# Reading a minibinder's interface with a four-helix bundle

The target, a four-helix bundle protein from the Bacteroidota/Chlorobiota group: MKENDLLTRTFTFGVNCLKFLRSLPNDPESKLIRFQLGKSATSIGANYEESQAGSSKADFKNKVKIALREARESNFWLRILEKLEGYDSEEFKALLNESAELKNILAAIVNNTKL

The starting binder, 71 residues long: SDPVADAIEKTLVKGADKLIKKAEGEMKKLIKDFKSVMKDFFEEAKGDPENQRLIGSMVAAGIAYLSRILQ

The two are predicted to dock like this:
């Protein structure tokens, strides 16, 4: 249940980010953010899922560290968008908050995984 | 023509359609949305090798992830 919840939660975050990013304009700055955030947001779940298949504690921790880095990058791009005018919808606020929550959850998993 | 771009689009469509048939409820909606958005981003990235590579990576990772959780 908890493991499946985070797998689904990270995939859902990735898809919801992609849907939001589709609405961004086609200027060069927005295009950069669209593809960079799209990649980092979908990579969170991909790396977390890969950690579930790992054969060692060290491999698990390494994969979750990668997912954490992707969550931090996703939060970064969303904070950049927050500073730009016009990104204050409830959809955007939910994504920004979720990125921070995922970052904190993954950081806690890394910190609690002792080698 | 661009055979790498064609392969990415084929993987997305075939992979997503197979997974949509297996999925139910909220997961089915999520996979449909993933397919739809990735198609749009793929069209935007045509002629842009760096962004095509990002889309290819996202498509491959997403399909593999979904295949594992839907087994």
């Amino acid at each position: 249940m908890k493991e499946n919840d985070l797998l689904t939660r990270t995939f859902t975050f990735g898809v919801n980010c992609l849907k939001f990013l589709r609405s961004l304009p086609n200027d060069p700055e927005s295009k950069l953010i669209r593809f960079q955030l799209g990649k980092s947001a979908t990579s969170i779940g991909a790396n977390y899922e890969e950690s579930q298949a790992g054969s060692s504690k060290a491999d698990f921790k390494n994969k979750v560290k990668i997912a954490l880095r992707e969550a931090r990058e996703s939060n970064f791009w969303l904070r950049i968008l927050e500073k730009l005018e016009g990104y204050d919808s409830e959809e955007f606020k939910a994504l920004l908050n979720e990125s921070a929550e995922l970052k904190n959850i993954l950081a806690a998993i890394v910190n609690n995984t002792k080698l | 023509s661009d055979p790498v771009a064609d392969a990415i689009e084929k993987t997305l469509v075939k992979g997503a359609d197979k997974l949509i048939k297996k999925a139910e409820g909220e997961m089915k909606k999520l996979i449909k949305d993933f397919k739809s958005v990735m198609k749009d981003f793929f069209e935007e990235a045509k002629g842009d090798p760096e962004n095509q590579r990002l889309i290819g990576s996202m498509v491959a990772a997403g399909i593999a992830y979904l295949s594992r959780i839907l087994q």

The site is mostly helical, with target F11, V15, L18 and F35 offering hydrophobic surface among charged K19, R22, R34, K39 and E49. Binder helices 2 and 3 lie against it. Every structure and binding outcome here is computed, and none is measured.

Each round edits the parent, the best binder so far, and is compared with it. Only improvements carry forward.

## The two contact helices

Binder L54 rests on target F35 and K39, while binder Y65 meets target L7, F11 and E49. Is L54P/Y65F something you would regret ordering?

Probably; predicted binding gets far worse. The binder shifts, P54 has no steady contact, and F65 loses the tyrosine's hydrogen bond to target L7's backbone. Proline may disrupt helix 3, though neither edit is isolated.

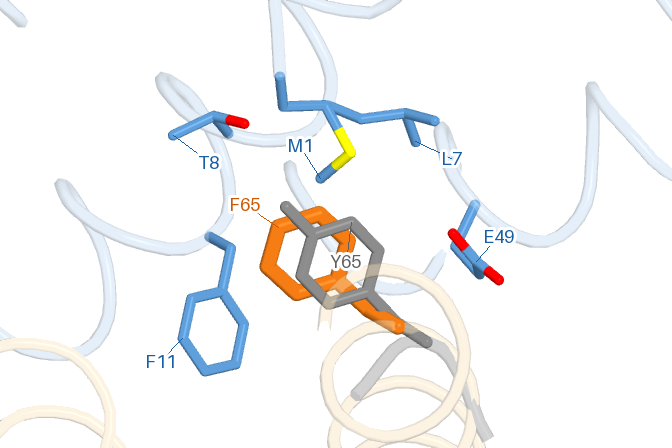
Y65F by target L7, F11 and E49, with the old binder overlaid on the new pose (old side chain gray, new orange, target blue). In every panel, a dashed line is a polar contact in that particular model; some don't hold up in repeat predictions, and the text doesn't count them.

Binder F34 touches target F11, V15 and L18, and binder E44 forms a salt bridge with target R34. Does F34K/E44H improve binding?

No, it is predicted to bind far worse, with no reliable placement. Putting a charge in a hydrophobic patch and removing the acid could both contribute.

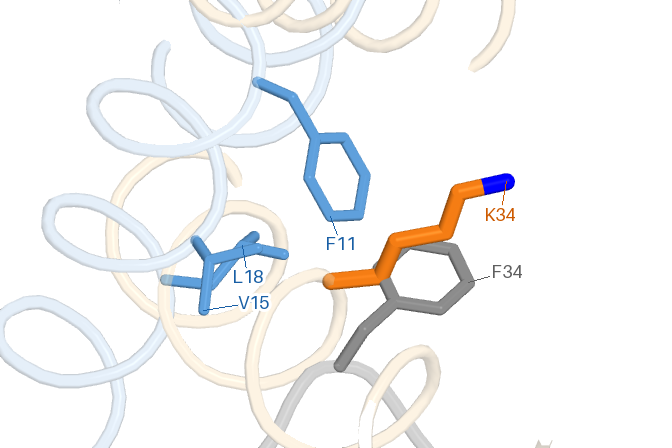
F34K overlaid on the parent's pose, by target F11, V15 and L18.

Binder R68 makes a salt bridge to target E49. Would R68N be a step backward?

No, the prediction is more like standing still. Binder N68 hydrogen-bonds to the same glutamate, perhaps compensating. The parent keeps R68.

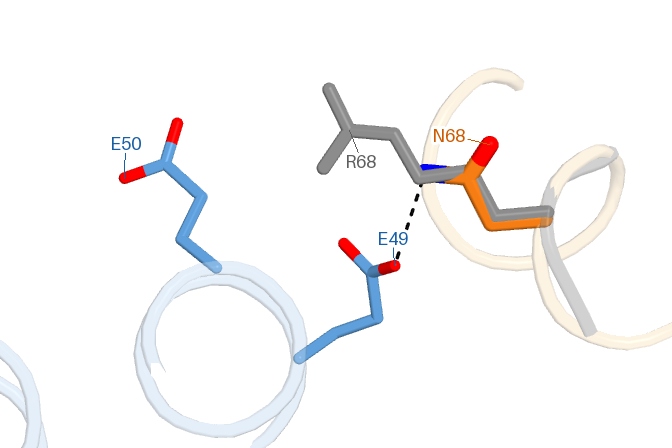
R68N beside target E49 and E50.

Binder D40 pairs with target R22, and binder L54 lies on target F35 and K39. Is D40E/L54F predicted to strengthen or weaken binding?

It is predicted to weaken it. Binder E40 keeps the salt bridge, but F54 touches only target K39, and the pose moves. The ring may fit poorly in leucine's place.

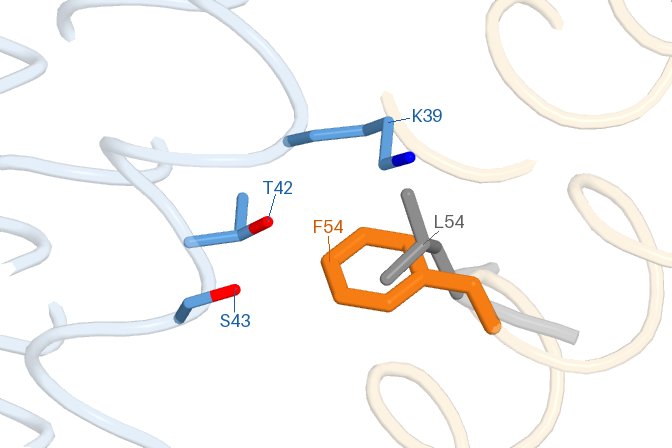
L54F by target K39, T42 and S43, with the old binder overlaid on the new pose.

S36T/L54T changes that same leucine and binder S36, which hydrogen-bonds to target R22. Good idea or bad idea for binding?

Bad idea; predicted binding drops. Binder T36 only grazes target R22, and binder T54 hardly reaches target K39. Threonine may be too short at 54, and it favors helices less than leucine.

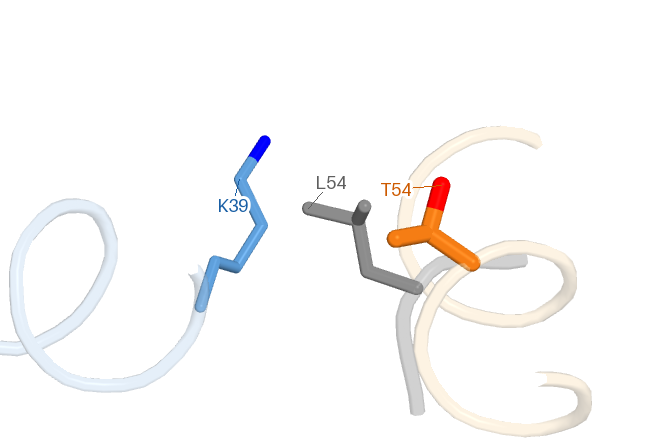
L54T by target K39, with the old binder overlaid on the new pose.

## Around target L18, F11 and F35

Binder V37 nestles against target L18, K19 and R22. Does V37E compromise recognition?

Yes, predicted recognition suffers badly, and no convincing complex emerges. Despite the positive charges nearby, this position probably needs a nonpolar side chain against target L18.

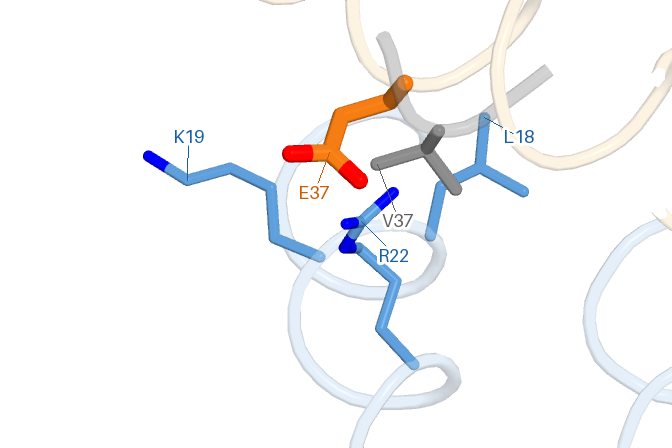
V37E among target L18, K19 and R22.

Binder L66 leans on target F11. Would you regret ordering L66A?

No, it improves predicted binding and becomes the parent. Binder A66 still touches target F11, and binder I31 and I69 join it as F34 loses that contact. The smaller side chain may let its neighbors settle around the ring.

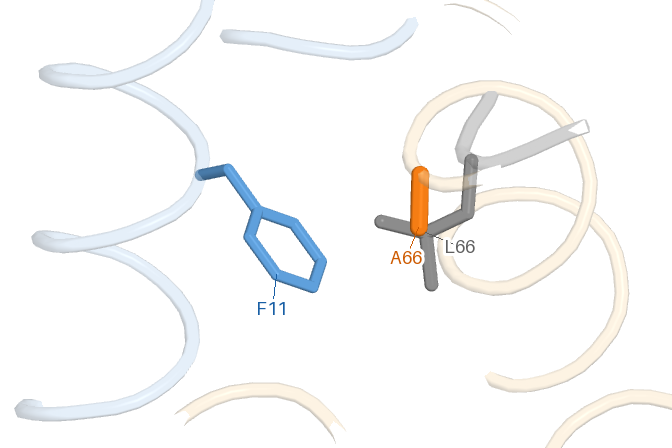
L66A beside target F11.

Binder I55 sits against target F35. Does I55A make the binder bind better?

No, modelled binding stays about the same, so the parent stands. Binder A55 only brushes target F35, but binder A45 regains contact with it, possibly offsetting the loss.

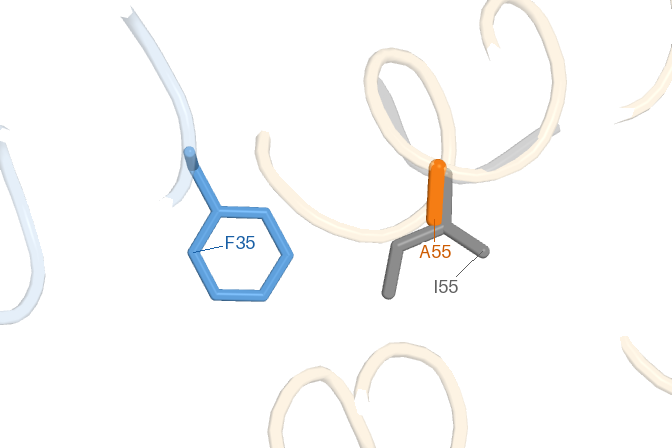
I55A beside target F35.

Binder Y65 now hydrogen-bonds to target F11's backbone and contacts target G45, A46 and E49, the last also paired with binder R68. Would Y65F/R68I be a step backward?

Yes, predicted binding worsens sharply, leaving the placement uncertain. Losing the hydroxyl and the positive charge together may leave target E49 in unfavorably greasy surroundings.

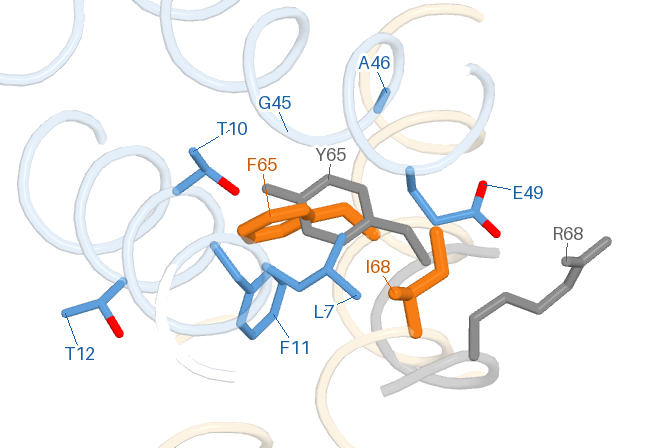
Y65F/R68I overlaid on the parent's pose, near target F11, A46 and E49.

Binder E44 reaches target K31, R34 and F35, and binder N51 also touches that phenylalanine. Is E44D/N51L expected to strengthen or weaken binding?

It is expected to weaken it. Binder L51 keeps its contact, but D44 has no steady partner. Aspartate is plausibly too short to bridge to target R34, though N51L may contribute.

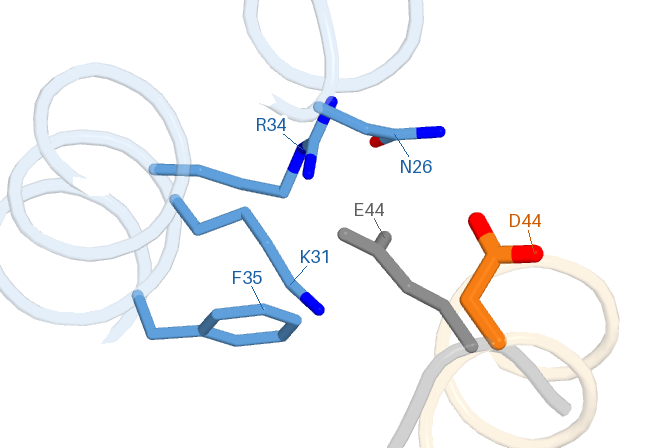
E44D near target K31, R34 and F35.

Binder I55 meets target F35, while binder Y65 spans target F11, G45, A46 and E49. Is I55A/Y65T a good or bad idea?

A good idea: predicted affinity rises greatly, and both edits enter the parent. Binder T65 touches target F11 and G45 and hydrogen-bonds to target A46's backbone. Binder A61 gains target T42, while binder R68 gains target L7 but loses its salt bridge. Since I55A alone changes little, Y65T likely drives the gain, perhaps by seating helix 3 closer.

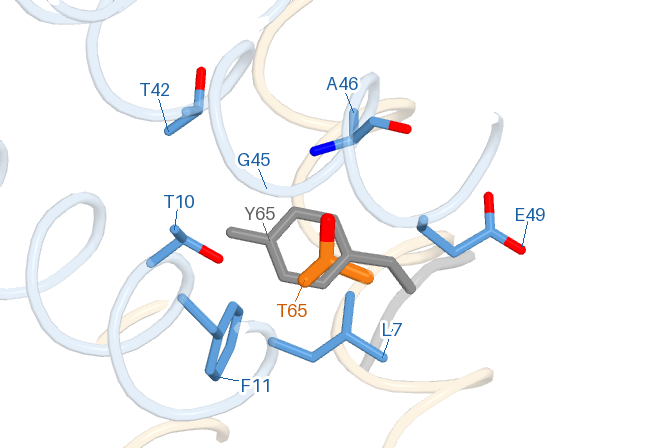
Y65T among target F11, T42, G45 and A46.

Binder A45 lies against target F35. Does A45G compromise recognition?

No, predicted recognition is essentially unaffected. Glycine hardly reaches the ring, and binder D48 loses its salt bridge to target K31, suggesting that neither contact is critical. The parent retains A45.

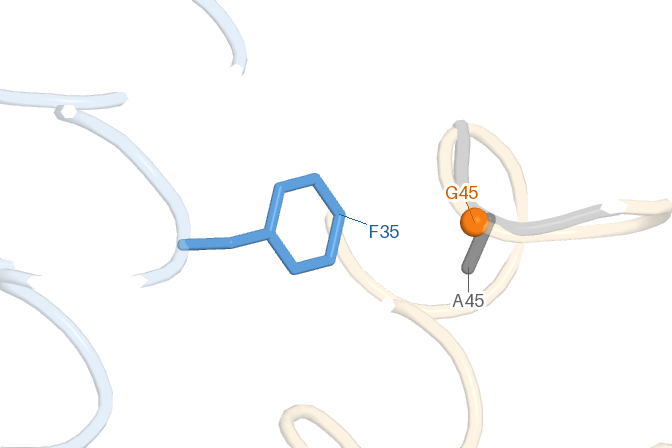
A45G beside target F35.

## Helix 2 and the interface edges

Binder M27 contacts target F11, and binder M38 skims target L18. Is M27L/M38R an order you would regret?

Probably; computed binding gets far worse, with no dependable pose. Arginine may bring charge into a nonpolar space, though branched leucine could also fit poorly.

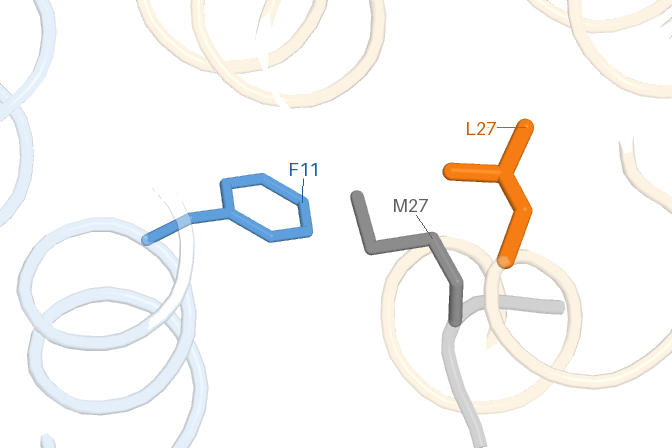
M27L overlaid on the parent's pose, beside target F11.

Binder I31 touches target F11, and binder F41 sits among target L18, L21, R34 and F35. Does I31Q/F41W bind better?

No, it is predicted to bind much worse and cannot be placed with confidence. Tryptophan may crowd the pocket, while polar glutamine may suit target F11 poorly.

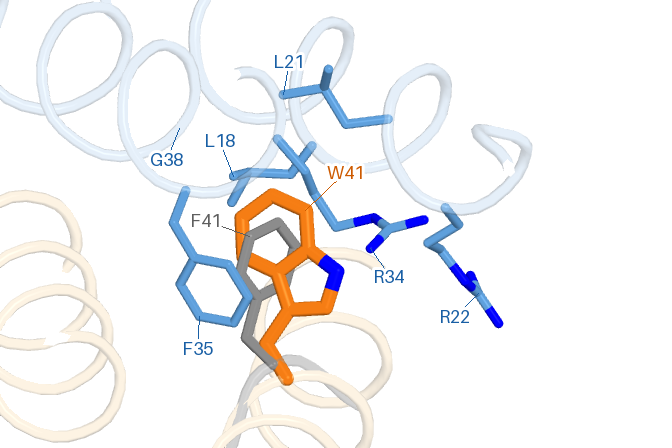
F41W among target L18, L21, R34 and F35.

Binder S36 and M38 lightly touch target R22 and L18, respectively. Would S36D/M38Y be a step backward?

Yes, modelled binding worsens. Binder D36 forms no salt bridge with target R22, and binder Y38 finds no steady contact. The target contacts do not clearly explain the drop, though aspartate may destabilize the helix.

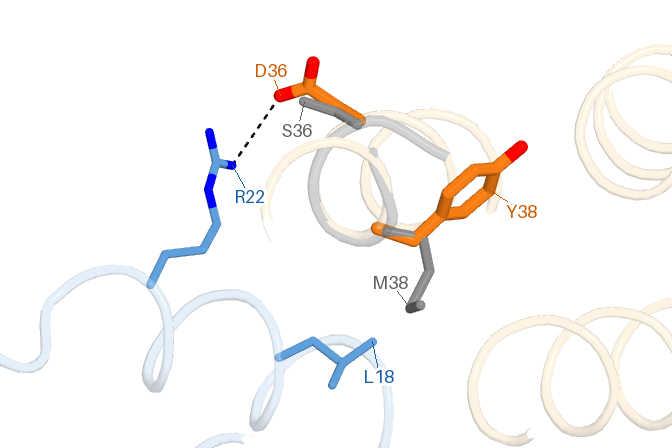
S36D/M38Y near target L18 and R22.

Binder D33 forms a salt bridge with target K19, and binder R68 lies along target L7, E49 and Q52. Is D33Y/R68Y predicted to strengthen or weaken binding?

It is predicted to weaken it greatly. The tyrosines meet residues outside the site: target R79 and K83 for binder Y33, and target L32 for binder Y68. The original charged residues may help position the binder.

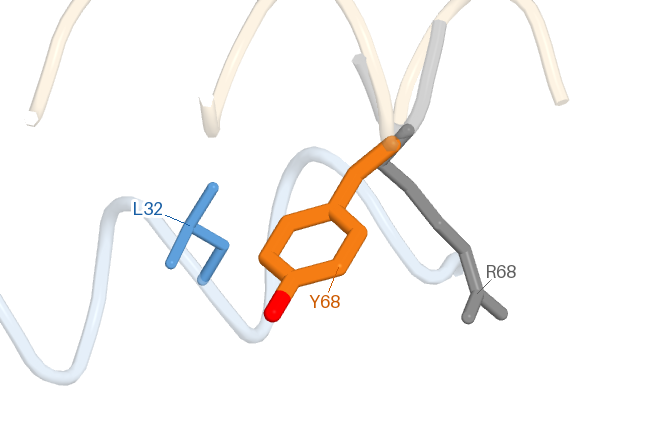
R68Y by target L32, with the old binder overlaid on the new pose.

Binder L30 covers target F11, T12 and V15, while binder F42 has no steady target contact. Is L30Y/F42I a good or bad idea?

A good idea: predicted affinity rises, and both edits are kept. Binder Y30 covers the same residues, and I42 stays off the target. The ring may cover that patch more fully, or isoleucine may improve internal packing; the contacts cannot separate the two.

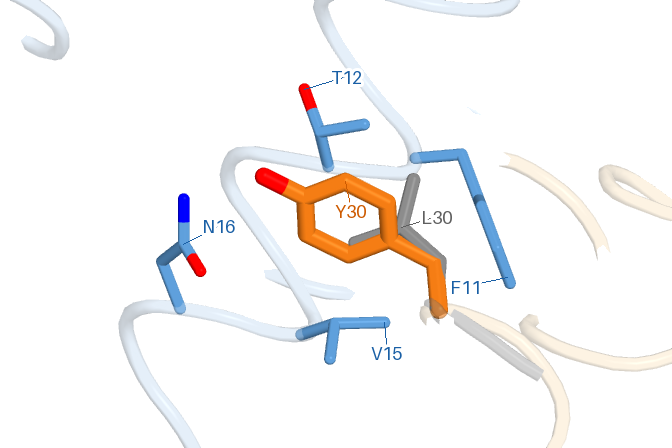
L30Y by target F11, T12, V15 and N16.

## The whole interface

The best design carries L30Y/F42I/I55A/Y65T/L66A. It has a confidently modelled interface and is predicted to bind far better than the start.

Its sequence: SDPVADAIEKTLVKGADKLIKKAEGEMKKYIKDFKSVMKDFIEEAKGDPENQRLAGSMVAAGIATASRILQ

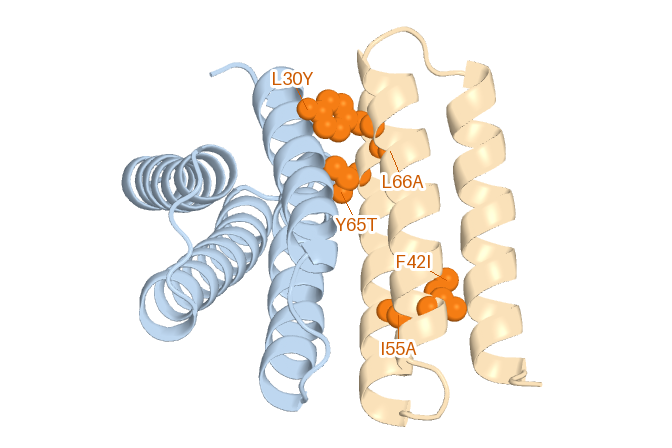
The final complex, with the target pale blue, the binder pale orange and side chains that differ from the start as orange spheres.

On binder helix 2, the predictions favor a largely hydrophobic face of Y30, I31, F34, V37, M38 and F41 over target F11, V15, L18 and F35. Beside it, binder acids D33, D40 and the longer E44 pair with target K19, R22 and R34. On helix 3, they favor leucine at 54 against target F35 and K39, and small residues, threonine at 65 and alanine at 66, near target F11. Binder position 68 appears to suit a polar side chain.

The predictions argue against charge in the hydrophobic face, most clearly at binder 37. Paired edits suggest, less firmly, avoiding charge at 34 or 38, tryptophan at 41, a shorter acid at 44, tyrosines at 33 and 68, and proline, phenylalanine or threonine at 54.